The target is a CHRD domain-containing protein from Cytophagales.

Target sequence: MQKSLKKFTVLVIAALATVGMQSCEIEGPDQDDIVKYQATINSQNTVPRSTSSAQGSASLEYNKTTRMLTYNVTYQGLVPTAGHIHKAQPAWETGPVVIPFNNVGTSPITGSMQLDNELETLLRLGNLYINLHTAQYPAGEIRGQVLPVPINEP

Starting minibinder: MSNLEEILEIMKENKPEDFKKYFNPSKDAVEVLKEKFKKYSDEKIDEYFKKIKEKLKEYIKEGRNLNLLFYQFSLAFYYYNEEYLEKLKQ

A model of the two together, with the target as the first chain:
């Protein structure tokens, strides 16, 4: 079984390499140590699912040298009472707050935090998400996963 | 069809134009991948693929965004196949 699985994987990788993996090496970000992340924030991935039509997005930059994460979160169609970045393991579940937002009633929400090793790892692996809460949806009205820009191209 | 094969079919059906971007992680992401999966046996990796497959089917039925699950799959797939790529260099 394991050898058959690896042999099949080899055939699939060869097909993927023909499509484009051979030419698609991503160098680091052009600002030396800046890595860009994005979130599309809506009800599609809330847990539990909300029925909100509100929309938001986030642009995040991570400086690998300073370990500083900066974020700019915009939204429309809701008035948040709280907002946070959460961690979740596995990434599709819910989890504790790791970065609380300030001034959430005004879009954009901006801020920064220096990440420790755990949070840096979770950021790179896609285990962080943004959640905006309201009185109507105290568990979260809209949610967005924080993923690298090529994955979450706006 | 294996869990891996089924996930690849789902990706082709949902992201044909963007397919390759999921299989080109940054060098920094590769470093954390090795730490995440270094203790995974082949059976544990297949169990992880099975969980991702089951969540993809659930998310499609519910109309949820699939990018997280595709990214999580691509990280495990890249790690699993890096071993193969090293063998080809021999």
């Amino acid at each position: 079984m394991q050898k058959s699985l690896k042999k099949f994987t080899v055939l699939v990788i060869a097909a993927l390499a023909t499509v484009g993996m051979q030419s698609c090496e991503i160098e680091g970000p052009d600002q030396d140590d800046i890595v860009k992340y994005q979130a599309t924030i809506n009800s599609q991935n809330t847990v539990p699912r909300s029925t909100s039509s509100a929309q938001g997005s986030a642009s995040l930059e991570y400086n690998k040298t300073t370990r500083m994460l900066t974020y700019n979160v915009t939204y429309q169609g809701l008035v948040p009472t709280a907002g946070h970045i959460h961690k979740a393991q596995p990434a599709w579940e819910t989890g504790p707050v790791v970065i609380p937002f300030n001034n959430v009633g005004t879009s954009p929400i901006t801020g920064s935090m220096q990440l420790d090793n755990e949070l840096e790892t979770l950021l790179r692996l896609g285990n962080l998400y943004i959640n905006l809460h309201t009185a109507q949806y105290p568990a979260g009205e809209i949610r967005g996963q924080v993923l690298p820009v090529p994955i979450n191209e706006p | 069809m294996s869990n891996l094969e089924e996930i690849l079919e789902i990706m082709k059906e949902n992201k044909p134009e963007d397919f390759k971007k999921y299989f080109n992680p940054s060098k920094d992401a590769v470093e954390v991948l090795k730490e995440k999966f270094k203790k995974y046996s082949d059976e544990k990796i297949d169990e992880y693929f099975k969980k991702i497959k089951e969540k993809l089917k659930e998310y499609i039925k519910e109309g949820r965004n699939l990018n997280l699950l595709f990214y999580q799959f691509s990280l495990a797939f890249y790690y699993y196949n890096e071993e193969y790529l090293e063998k080809l260099k021999q």

All structures and binding effects described here are computed predictions, not measurements.

The first variant carries R64E. The binder's loop residue Arg64 hydrogen-bonds to the backbone of target Gln44 and Thr46, beside the like-charged Arg49. Predicted binding is weaker, and the starting design remains the running best. Glu64 forms a salt bridge with Arg49 but gives up the backbone hydrogen bonds, which probably matter more than the charge pairing.

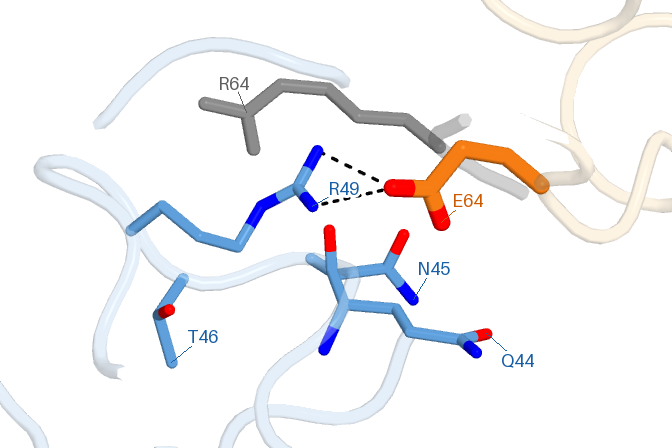
R64E is shown near target Gln44, Thr46 and Arg49, with the old side chain gray, the new one orange and target residues blue. Each close-up shows one of several predicted models, with close polar atoms joined by dashes; the description keeps to bonds found in a majority of the models.

V32A shortens a helix 3 residue that rests against target Arg124 and Leu125. The mutation is expected to enhance affinity and joins the running best. Ala32 keeps only the Leu125 contact, but the binder shifts, bringing its Leu33 onto target Leu125 and its Asn67 against target Ile151. The smaller side chain may let the helix settle more comfortably.

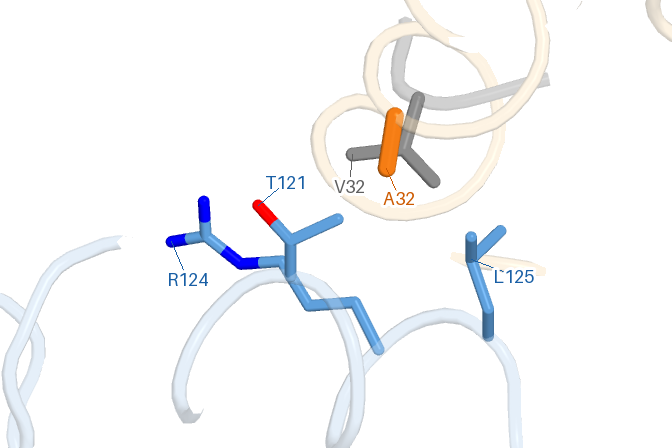
V32A is shown with target Thr121, Arg124 and Leu125.

Next come L4M, R64Y and Y71I. Leu4 touches target Phe8, and Arg64 holds the Gln44 loop. Tyr71, on helix 5, lies among target Leu125, Gly126, Leu147, Pro148 and Ile151 and hydrogen-bonds to the Arg124 backbone. Predicted binding is far weaker. The binder docks differently, with no lasting contact from Met4 or Tyr64 and only Leu147 against Ile71. Losing tyrosine's broad ring and hydroxyl is a plausible cause, though its share cannot be separated.

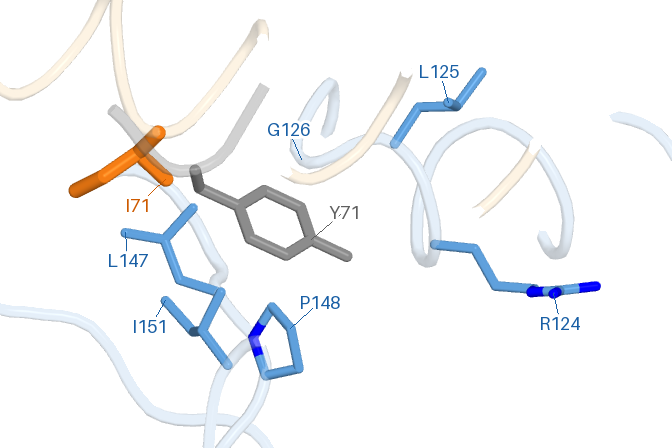
Y71I is shown with target Arg124, Leu125, Gly126, Leu147, Pro148 and Ile151.

I52V, Y59V and F77L all reduce bulk. Ile52 lies against target Trp92, Tyr59 grazes Asn45 and Trp92, and Phe77 meets Val12 and Leu16 on a target helix. The variant comes out behind in the prediction. In a shifted pose, Val52 still reaches Trp92, but Val59 and Leu77 lose touch with the target, suggesting that less hydrophobic surface is buried.

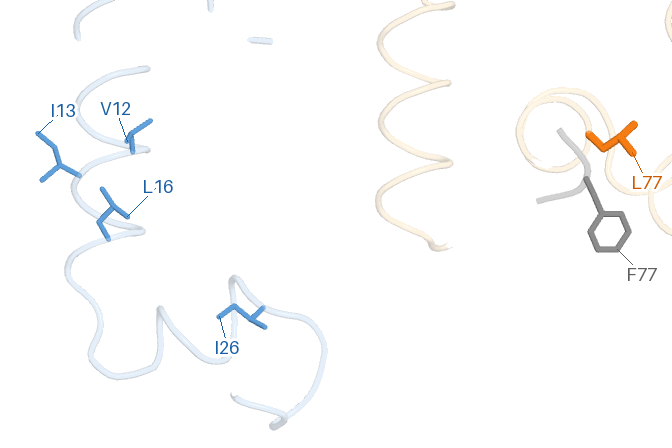
F77L is shown with target Val12, Ile13, Leu16 and Ile26.

N65Q, Q72V and Y79E follow. Asn65 sits against target Gln44, Gln72 hydrogen-bonds to the target's Leu125 backbone, and Tyr79 has no regular partner. Predicted binding is reduced. The binder shifts and Gln65 adds hydrogen bonds to target Thr40 and Asn42, yet Val72 cannot make glutamine's side-chain bond and only brushes the surface. That loss may outweigh the gains, though no mutation is tested alone.

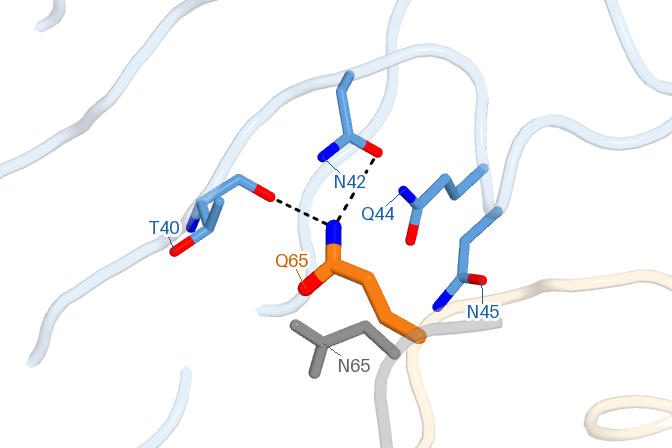
N65Q is shown with target Thr40, Asn42, Gln44 and Asn45.

Another variant combines E62Y, G63I and N67M. Glu62 bonds through its backbone to target Arg49, Gly63 skims Gln44 and Arg49, and Asn67 hydrogen-bonds to Asn152 and the Ile151 backbone. The set is expected to reduce affinity sharply. No reliable binding arrangement emerges, so explanations are tentative: isoleucine may strain a loop suited to glycine, and methionine lacks asparagine's hydrogen-bonding amide.

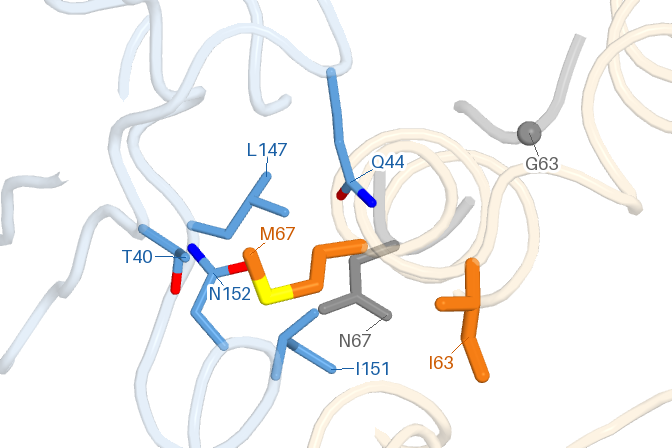
N67M and G63I are laid onto the earlier design's pose, near target Gln44, Ile151 and Asn152.

K51E reverses the charge of a helix 4 residue lying against target Trp92. Predicted binding is essentially unchanged, and the mutation is not kept. Glu51 touches the same ring, so the contact probably depends on the side chain's carbon stem more than its charge.

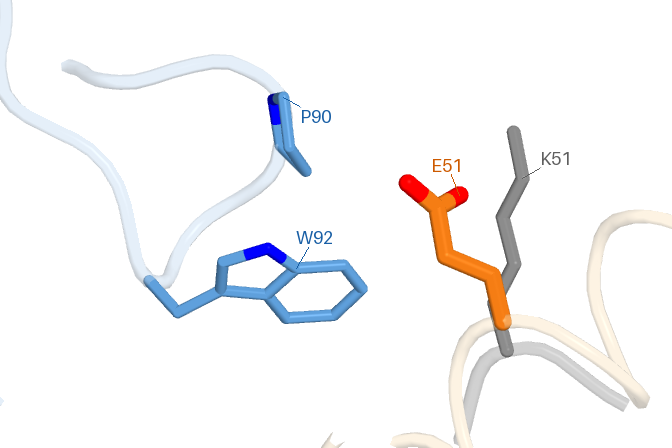
K51E is shown with target Pro90 and Trp92.

S26H alters a loop residue with no consistent target contact. The variant comes out level in the prediction and is set aside. His26 reaches target Val35, but this added contact apparently contributes little.

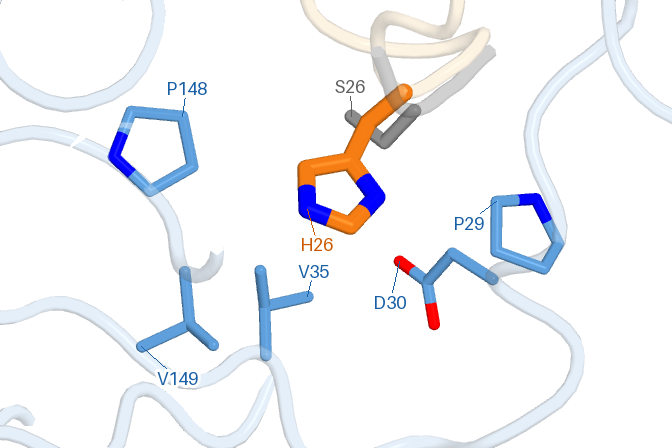
S26H is shown with target Pro29, Asp30, Val35, Pro148 and Val149.

L8N, N65D and Y79M are tried together. Leu8 covers target Val12 and Ala15, Asn65 adjoins Gln44, and Tyr79 makes no lasting contact. Predicted binding stays about the same, leaving the running best in place. Asn8 merely grazes the target helix, Asp65 bonds to Gln44 through its backbone, and Met79 finds no partner. Binder Lys21 also lets go of target Ile151, so these lost contacts seem dispensable.

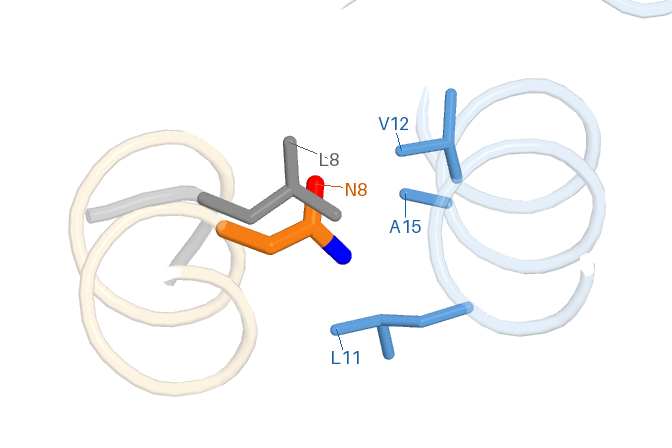
L8N is shown with target Leu11, Val12 and Ala15.

In K12S, K20L and Y78W, the original residues respectively brush target Thr18 and Val19, touch Met21, and rest on Ile26. No clear change in affinity is expected, and none is adopted. The pose shifts and all the replacements lack stable contacts, implying that the old ones were peripheral.

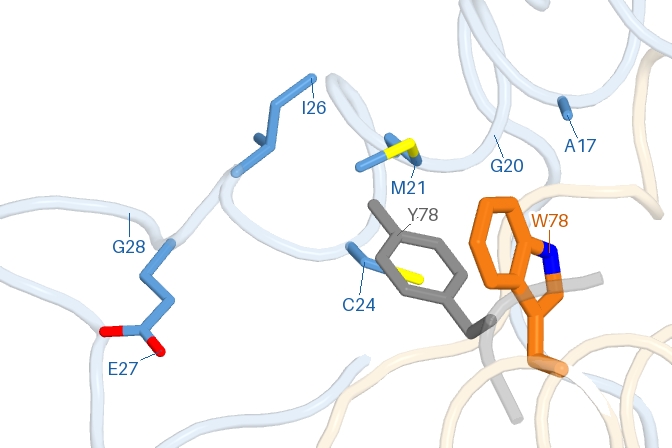
Y78W is shown with target Met21, Cys24 and Ile26.

L69Y enlarges a helix 5 residue that meets target Trp92. The prediction puts it on a par with the running best, which keeps leucine. Tyr69 also lies against Trp92, which seems to accept an aliphatic or aromatic partner here.

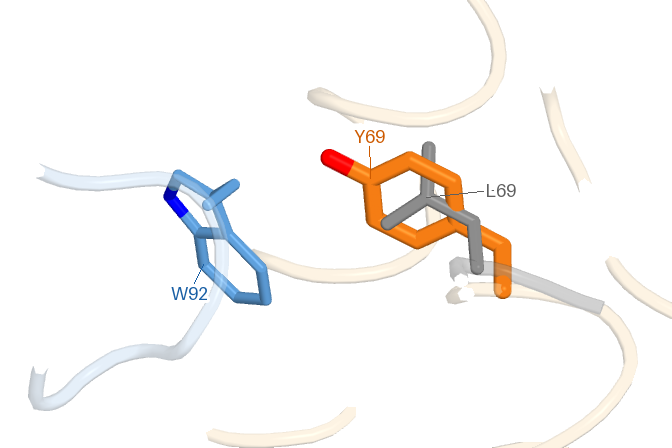
L69Y is shown with target Trp92.

D28Q, N65G and A76D come next. Asp28 forms salt bridges with target Lys64 and Arg124, Asn65 leans on Gln44, and Ala76 has no regular target contact. This variant falls far behind in the prediction. In a shifted pose, Gln28 still touches both basic residues but cannot pair charges with them, and Gly65 retains only a backbone bond to target Asn45. The missing salt bridges are a likely contributor, though Asp76, still without a partner, could also unsettle its helix.

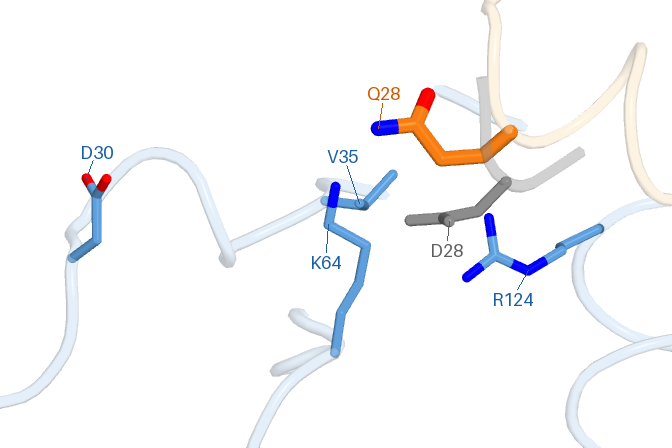
D28Q is shown with target Asp30, Val35, Lys64 and Arg124.

F73W changes a helix 5 residue that does not reliably reach the target. Predicted binding hardly moves, so phenylalanine stays. Trp73 just brushes target Phe8, probably too lightly to matter.

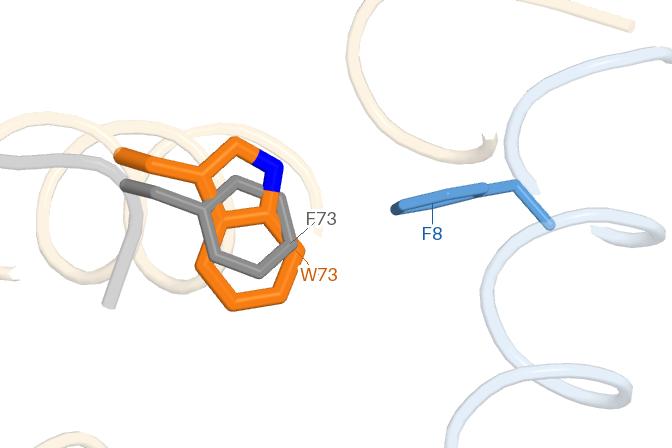
F73W is shown with target Phe8.

L33I, E35K and S74G involve Leu33, which rests on target Leu125, and Glu35 and Ser74, which have no stable partners on the target. Predicted binding is improved, and the variant becomes the running best. Ile33 only grazes Leu125, while Lys35 and Gly74 make no lasting contact. Elsewhere, binder Asn24 gains a hydrogen bond to the target's Cys24 backbone and binder Gln72 settles against target Ala91. The benefit may be indirect, since the mutated residues' own contacts do not explain it.

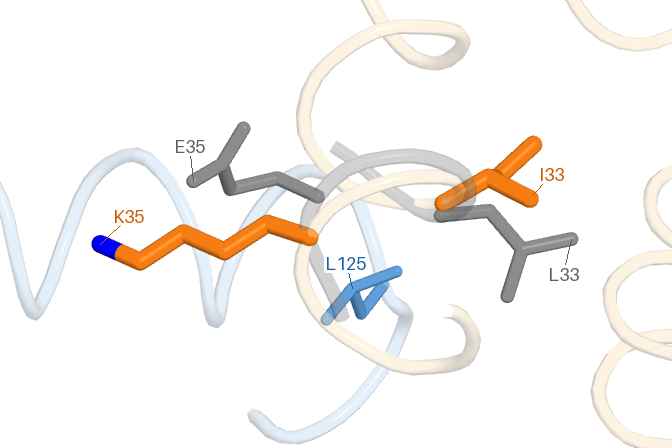
L33I and E35K are shown with target Leu125.

F23M, K38S and L68M replace Phe23, which touches target Leu16, Lys38, which has no regular partner, and Leu68, which nestles against target Ala91, Trp92 and Gln145. Predicted binding is much the same, and the running best stands. Met23 makes only glancing contact and Ser38 has no steady partner, but Met68 keeps leucine's neighbours, as might be expected of a similar hydrophobic side chain.

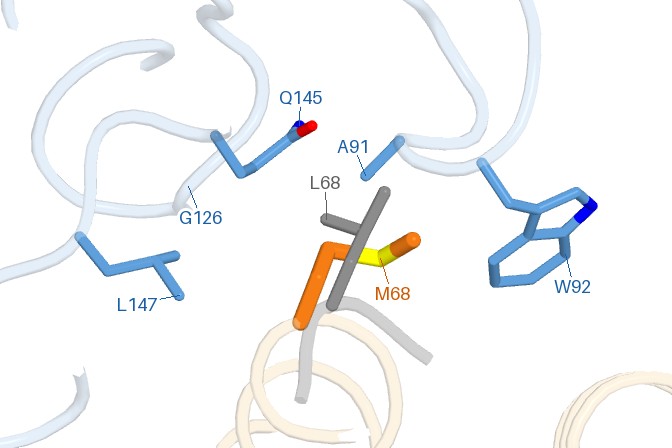
L68M is shown with target Ala91, Trp92, Gly126, Gln145 and Leu147.

The best design overall carries V32A, L33I, E35K and S74G. It has a confidently modelled interface and is predicted to bind far more strongly than the starting design.

Final sequence: MSNLEEILEIMKENKPEDFKKYFNPSKDAVEAIKKKFKKYSDEKIDEYFKKIKEKLKEYIKEGRNLNLLFYQFGLAFYYYNEEYLEKLKQ

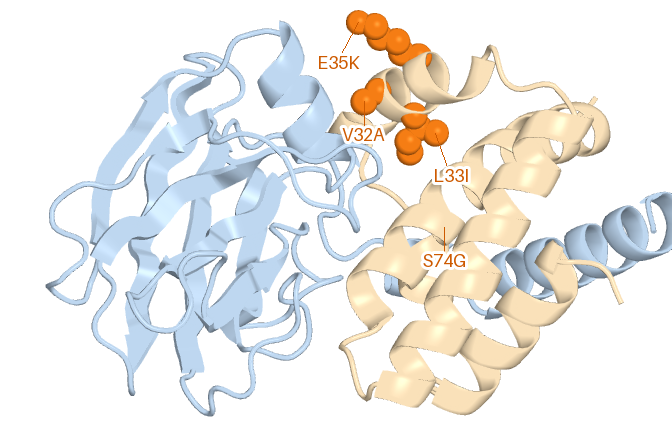
The final complex is shown with the target pale blue, the binder pale orange and side chains that differ from the start as orange spheres.

The predictions favor a binder centred on helix 5, with Tyr71 spanning the target patch from Leu125 to Ile151, and the amides of Asn67 and Gln72 bonding to exposed target backbone. They also favor Phe77 against target Val12 and an acidic residue at 28 beside target Lys64. These preferences are inferred from variants with several mutations. Single mutations give firmer support for alanine over valine at 32 and arginine over glutamate at 64.

Target Trp92 is covered by the carbon-rich side chains of binder positions 51, 52, 55, 68 and 69, with latitude at 51, 68 and 69. Ile33, Lys35 and Gly74 are favored as a set. The predictions argue against trading backbone hydrogen bonds for hydrophobic residues or a new salt bridge, and against crowding the loop around Gly63. Extra bulk at 26, 73 or 78 brings no predicted gain.